The patch of bacterial thioredoxin covered by this antibody Fv lay around the Trp-Cys-Gly-Pro-Cys motif, which thioredoxins use for disulfide exchange. It took in the start of the adjoining helix, an acidic loop leading into another helix, and a loop bearing an arginine. All structures and binding effects described here came from computational prediction, and none was measured.

Target: METCIIRCSQCHTQNRIPVAKIASDPQCGKCKQAILSGPVNATGNNFEAFKQAGLPIVIDFWASWCGPCQQFAPTYSQVATELAGKAIFLKLDTEAEQQLAGQFQIRSIPTLMVLKAGKEQTRVAGALPANQFRQWLTQSGIA

Starting Fv: VH: QVQLVQSGAEVKKPGASVKVSCKAFGYNIKLYPTHWVRQAPGQGLEWVGWISPKRGYTNYAQKFQGRVTMTRDTSISTAYMELSRLRSDDTAVYYCARLDSDLFGFDIWGQGTMVTVSS VL: DIQMTQSPSSVSASVGDRVTIACRASESVDDLLNWYQQRPGKAPQLLIYAASNLHSGVPSRFSGSGSGTDFTLTINSLQPEDFATYYCQQLEIFSSTFGGGTKLEIK

Structure prediction before any mutation:
Amino acid sequence: METCIIRCSQCHTQNRIPVAKIASDPQCGKCKQAILSGPVNATGNNFEAFKQAGLPIVIDFWASWCGPCQQFAPTYSQVATELAGKAIFLKLDTEAEQQLAGQFQIRSIPTLMVLKAGKEQTRVAGALPANQFRQWLTQSGIA
Amino acid sequence: QVQLVQSGAEVKKPGASVKVSCKAFGYNIKLYPTHWVRQAPGQGLEWVGWISPKRGYTNYAQKFQGRVTMTRDTSISTAYMELSRLRSDDTAVYYCARLDSDLFGFDIWGQGTMVTVSS
Amino acid sequence: DIQMTQSPSSVSASVGDRVTIACRASESVDDLLNWYQQRPGKAPQLLIYAASNLHSGVPSRFSGSGSGTDFTLTINSLQPEDFATYYCQQLEIFSSTFGGGTKLEIK
């Protein structure tokens, strides 16, 4: 069966997950928490699997050298936890995944993006305060 | 206190290569992108390319593709730019610069390295 | 590639004058536009980032404005040390382009 590698949002242990099971609230083999209960890393290995999962996708494009990205990370995690199960929240490290990030023509970071059915619906350049981030997601049909 | 110090001037013949070094003091290049910019005598600034701090990923301006290589050695906090198949119009001062992520601007510049390609 | 066009290429002015320098991008760069000052024989120095924000230590007589494709650097009440060459820069995460420069000369 087709599988992908996802690092648990809570303990960061790698898990091999059947692609068909991504939207079914998979549990981490090590810490037993829901793998998607917070943001998870998008990689070239797993991104297509997330697109096929049947949930909206939210992406935070970032890099470790980006101060504003680091400052936004707690807000992204907080909102991702609140909305777990409503969308898949991804973090895409633009330095580690340059080819994948290049497909989206990212000019600046942080950049936030919503995909539905594998297609970009909207993006915003820059970080958003938590309430604005929630409003932006609601306007994108994530609630 | 925070500075970039570059290698000395070079004189090269057409067809040769040059490798310019750029050593960071007061910070580690593993934490900030390093960019390279050149300036021909009496001319403006021209962006050459950059190298990412953690993984060493590079992007080059189109006119330098295939002739420029940027590397770094994080253990000695030093970035390098090598330009091959030199031509007389490569005669320029070559600068390294640090990208500051909060500003998204080049806040620290090296002193420049003059590369002269004899005609 | 994005083209950055500066105008004028040079300007003569006197101490105390107000000078404006224009920079135009071939396509929208949002506010991803910086300004640099280069004194003769020296490396460039950052003046303004994100179109309008003064870098630390830059005198308040310098200001930047604009967004999208059209940007301006303004120097109010020129001082002797302001006679230099000024460059705009479009800067993105993976690439950058400089304008051709504007040389500010003493009249």

Binder residues are marked HC (heavy chain) or LC (light chain), and unmarked residues are the target's. Numbering is sequential along each chain rather than by an antibody scheme. Each trial was compared with the parent sequence, the best design up to that point.

The first trial made LC I93P in CDR-L3, and as a result much predicted affinity was lost. The isoleucine had nestled among Thr94, Ile106, Arg107 and Ile109, its backbone hydrogen-bonded to that of Arg107. With proline, the Fv could not be placed reliably. Proline lacks an amide hydrogen and constrains the main chain, so it probably compromised both the backbone pairing and the nonpolar fit. The isoleucine stayed.

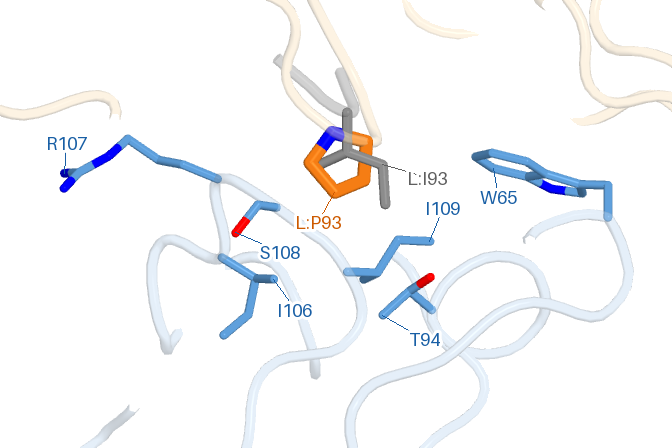
LC I93P, with the old side chain gray, the new one orange, and target residues including Thr94, Arg107 and Ile109 blue. Each close-up shows one of several predicted models, with close polar atoms joined by dashes; a bond that most other predictions lack is treated as absent in the text.

Modelled binding after HC P53V, in CDR-H2, was weaker, and the mutation was dropped. Valine lay against Trp65 as proline had, while nearby HC Arg55 lost its contact and backbone hydrogen bond with Glu95. A β-branched residue may have suited this turn poorly, though the contacts alone did not establish the cause.

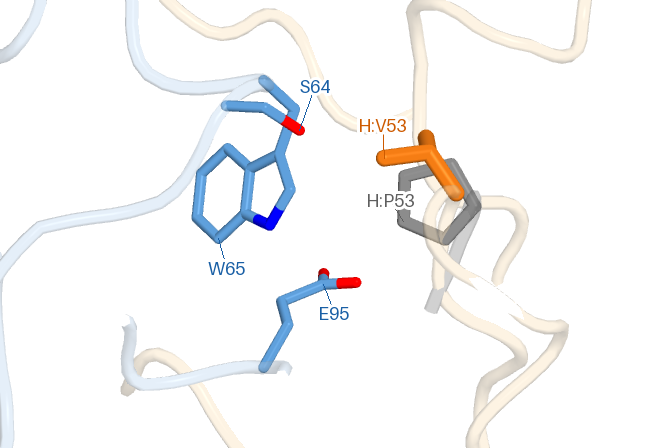
HC P53V with Ser64, Trp65 and Glu95.

With HC L31N installed in CDR-H1, the Fv was predicted to be a superior binder. Leucine and asparagine both only grazed Trp65, so the contacts did not explain the gain. A polar residue may simply have been more comfortable at the rim of the interface. The mutation entered the parent sequence.

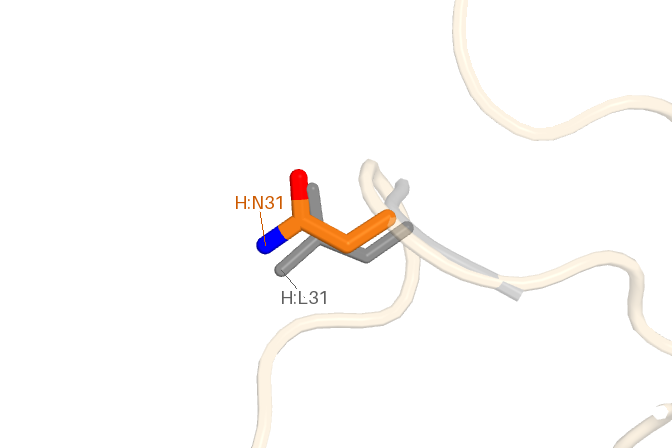
HC L31N, with no target residue near enough to be drawn.

The model suggested that HC Y57H, in CDR-H2, left affinity about where it was. In the parent sequence the tyrosine leaned on Glu95, and histidine reached both Glu95 and Gln98. Either ring apparently served to cover this polar stretch, and tyrosine was retained.

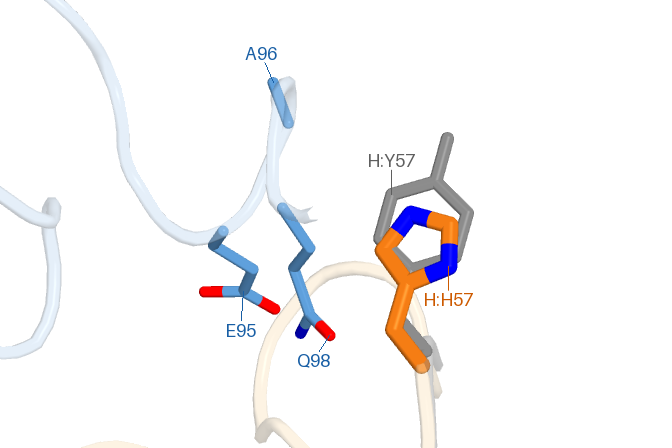
HC Y57H beside Glu95, Ala96 and Gln98.

The CDR-H3 mutation HC S101V resulted in a loss of predicted affinity and was set aside. Serine had hydrogen-bonded to the backbone of Trp65 and Gly67. Valine still touched Trp65 and Cys66 but made no such bonds, and HC Leu99 came away from Trp65. The exposed main chain of the motif seemed to need a small polar partner.

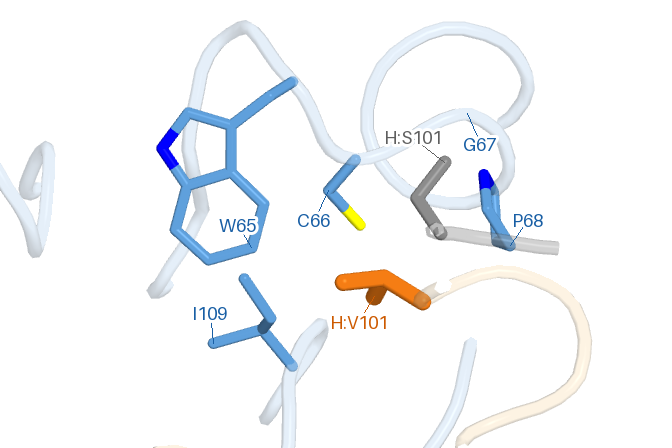
HC S101V near Trp65, Cys66 and Gly67.

Computed binding was weaker after HC S52Y in CDR-H2. The serine had sat against Glu95 and hydrogen-bonded to it. Tyrosine touched Glu95 and Gln98, and HC Trp50 gained contact with Trp65, but the hydrogen bond was gone, presumably because the ring carried its hydroxyl too far out. The parent sequence kept serine.

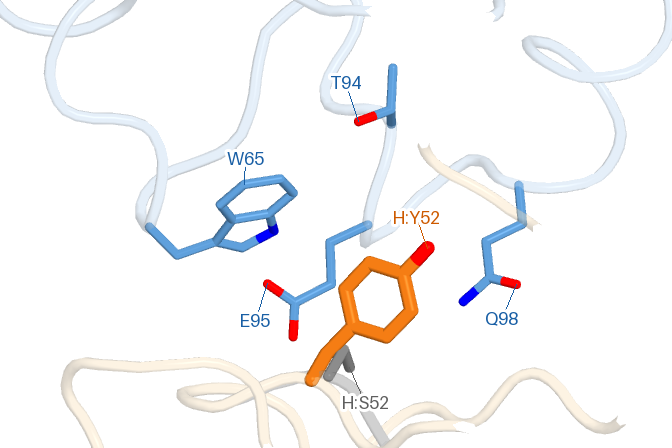
HC S52Y with Trp65, Glu95 and Gln98.

Carrying LC I93D, the Fv was predicted to be a far inferior binder, and the mutation was rejected. In the parent sequence, this CDR-L3 isoleucine contacted Trp65, Thr94, Arg107 and Ile109, whereas aspartate yielded no trustworthy model of the complex. Unlike proline, aspartate retains its amide hydrogen, so the two results together pointed to a need for the nonpolar bulk of isoleucine. Burying a carboxylate probably added a penalty of its own.

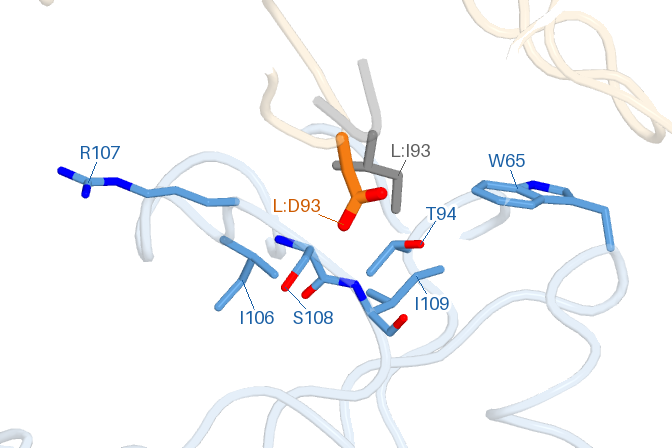
LC I93D among Trp65, Thr94, Ile106, Arg107 and Ile109.

In the model, HC R55H left affinity essentially as before. At this CDR-H2 position, histidine preserved both the backbone hydrogen bond to Glu95 and the contact with Ala96. The arginine's charge therefore seemed to add little, despite the acidic neighborhood. The parent sequence was unchanged.

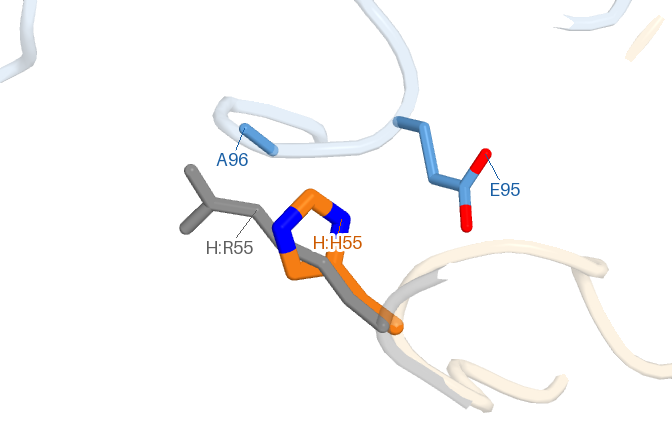
HC R55H next to Glu95 and Ala96.

As a result of HC D102W in CDR-H3, predicted affinity was gained. Aspartate had scarcely reached Gly67 and Pro68, but the indole spread across both and extended to Gln71. Glycine leaves the backbone uncovered and proline offers a nonpolar ring, which likely made the start of this helix a good seat for a flat aromatic group. The mutation was carried forward alongside HC L31N.

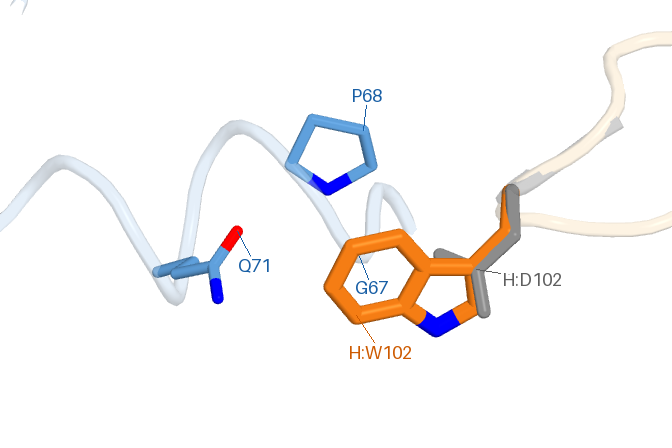
HC D102W with Gly67, Pro68 and Gln71.

Predicted binding after HC K54N, in CDR-H2, was about the same. The lysine's backbone hydrogen bond to Glu95 gave way to a bond from asparagine to Ser64, and LC Phe94 picked up contact with Thr94. This looked like an even exchange of polar interactions, and lysine remained.

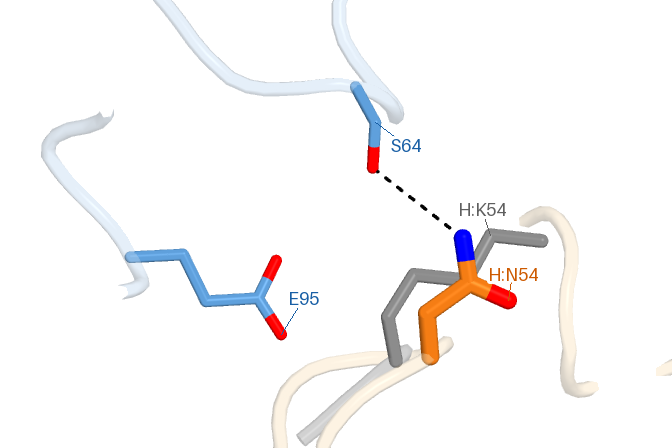
HC K54N near Ser64 and Glu95.

With HC R55K in place, the Fv was modelled as a roughly equivalent binder, so arginine was kept. Lysine held the backbone hydrogen bond to Glu95 but no longer rested against Glu95 and Ala96. Together with the histidine result, this suggested that the side chain here mattered little.

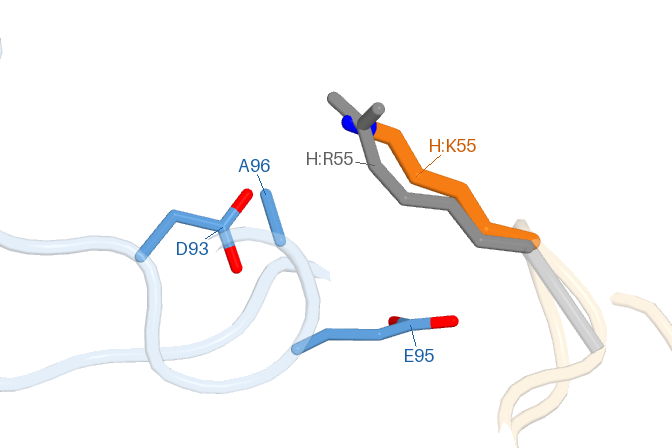
HC R55K with the target's Asp93, Glu95 and Ala96.

The calculations indicated that LC E92D, in CDR-L3, left affinity much where it had been. The shorter acid still touched Arg107 but lost the salt bridge to it, while HC Arg55 formed one with the target's Asp93. Either the new ion pair compensated or the original was worth little. The parent sequence retained glutamate.

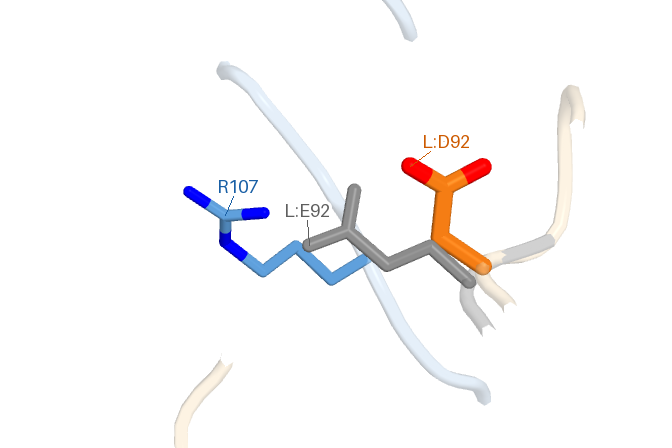
LC E92D beside Arg107.

Predicted affinity was neither appreciably gained nor lost through HC W102Y. Tyrosine covered Gly67, Pro68 and Gln71 as tryptophan had, and LC Glu27 gained a salt bridge with Arg107. An aromatic face, more than the indole specifically, seemed to be what this CDR-H3 position needed. Tryptophan stayed.

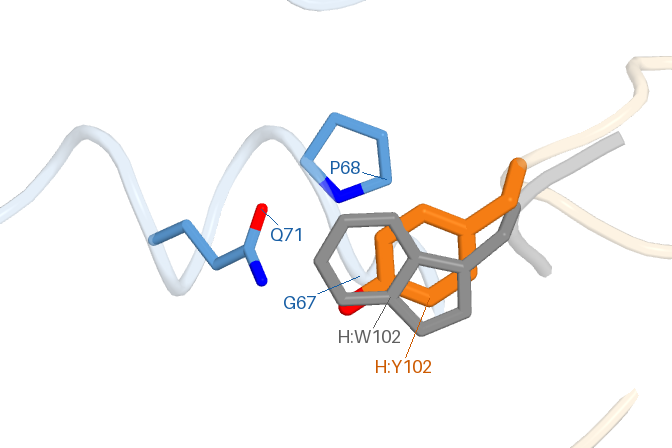
HC W102Y with Gly67, Pro68 and Gln71.

Binding after HC P53Y was computed to be about the same, and proline was kept. Tyrosine gave up the proline's contact with Trp65 and found no lasting partner. HC Ser52 no longer pressed against Glu95, and HC Lys54 and HC Arg55 lost their backbone hydrogen bonds to it. The contacts did not explain why this was tolerated, but it argued against blaming the earlier valine result on the HC Arg55 bond alone.

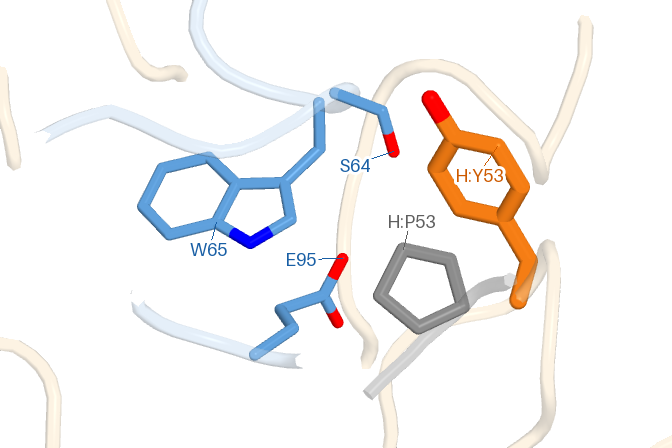
HC P53Y near Ser64, Trp65 and Glu95.

With HC S52Y installed again, now in a parent sequence containing HC Trp102, the Fv was predicted to be an inferior binder. Tyrosine once more touched Glu95 without hydrogen-bonding to it, and HC Lys54 lost its backbone bond to that residue. The repeat supported a preference for a small hydrogen-bond donor here, and the mutation was discarded.

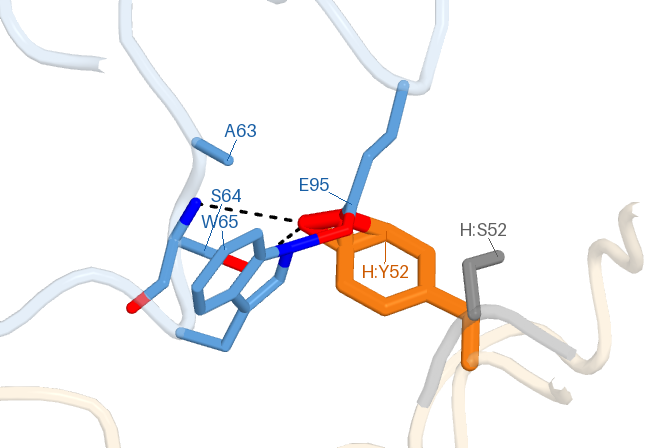
HC S52Y with Ala63, Ser64, Trp65 and Glu95.

The model suggested that HC P33L, in CDR-H1, left affinity higher than before. Leucine lay against Trp65 just as proline had, and the differences appeared elsewhere. HC Trp50 met Gln98, HC Thr58 made a backbone hydrogen bond to Gln98, and HC Phe104 reached Cys66. Meanwhile HC Pro53 left Trp65, and HC Lys54 and HC Arg55 lost their backbone bonds to Glu95. The larger, more flexible residue may have let the heavy chain settle into a better position. The mutation was adopted.

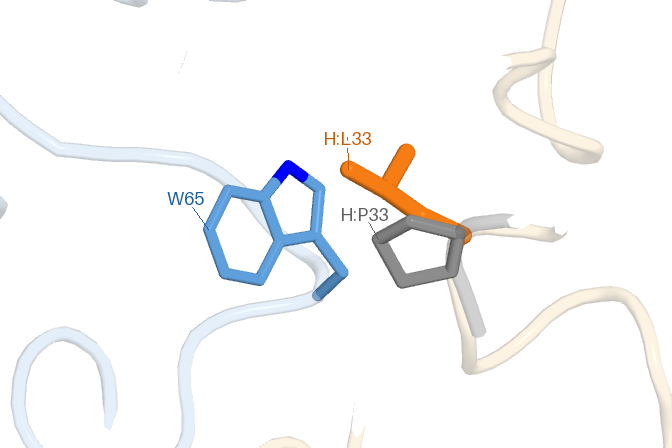
HC P33L beside Trp65.

The best design overall combined HC L31N, HC D102W and HC P33L, and was predicted to bind far better than the starting Fv, with a confidently modelled interface.

Final Fv: VH: QVQLVQSGAEVKKPGASVKVSCKAFGYNIKNYLTHWVRQAPGQGLEWVGWISPKRGYTNYAQKFQGRVTMTRDTSISTAYMELSRLRSDDTAVYYCARLDSWLFGFDIWGQGTMVTVSS VL: DIQMTQSPSSVSASVGDRVTIACRASESVDDLLNWYQQRPGKAPQLLIYAASNLHSGVPSRFSGSGSGTDFTLTINSLQPEDFATYYCQQLEIFSSTFGGGTKLEIK

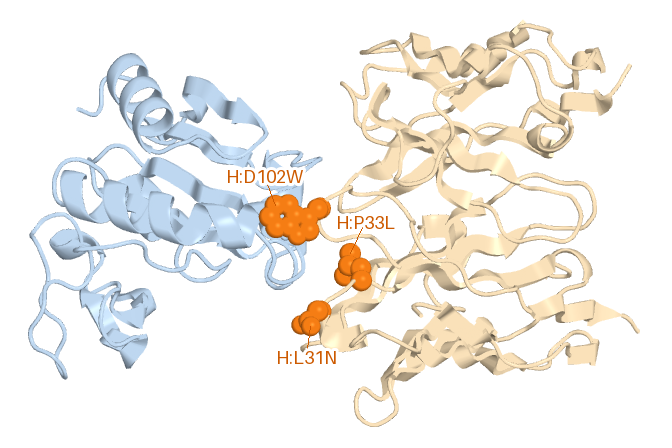
The whole final complex, with the target pale blue, the binder pale orange, and side chains that differ from the start shown as orange spheres.

On the light chain, the predictions strongly favored isoleucine at LC 93, fitted among Trp65, Thr94 and the Ile106 to Ile109 loop, with its backbone paired to Arg107. Around it in the final model, LC Asp30 and LC Glu92 formed salt bridges with Arg107, LC Leu32 lay along Arg107 and Ser108, and LC Phe94 covered Thr94, Gln98 and Ala101.

On the heavy chain, they favored leucine at HC 33, joining HC Leu99 and HC Phe104 around Trp65, and an aromatic ring at HC 102 over Gly67, Pro68 and Gln71. Small hydrogen-bonding serines were preferred at HC 52, facing Glu95, and at HC 101, facing the backbone of the motif. Asparagine was preferred to leucine at HC 31 for no evident structural reason, while HC 54, HC 55, HC 57 and LC 92 tolerated the substitutions tried. The predictions argued against tyrosine at HC 52, valine at HC 53 or HC 101, and above all proline or aspartate at LC 93.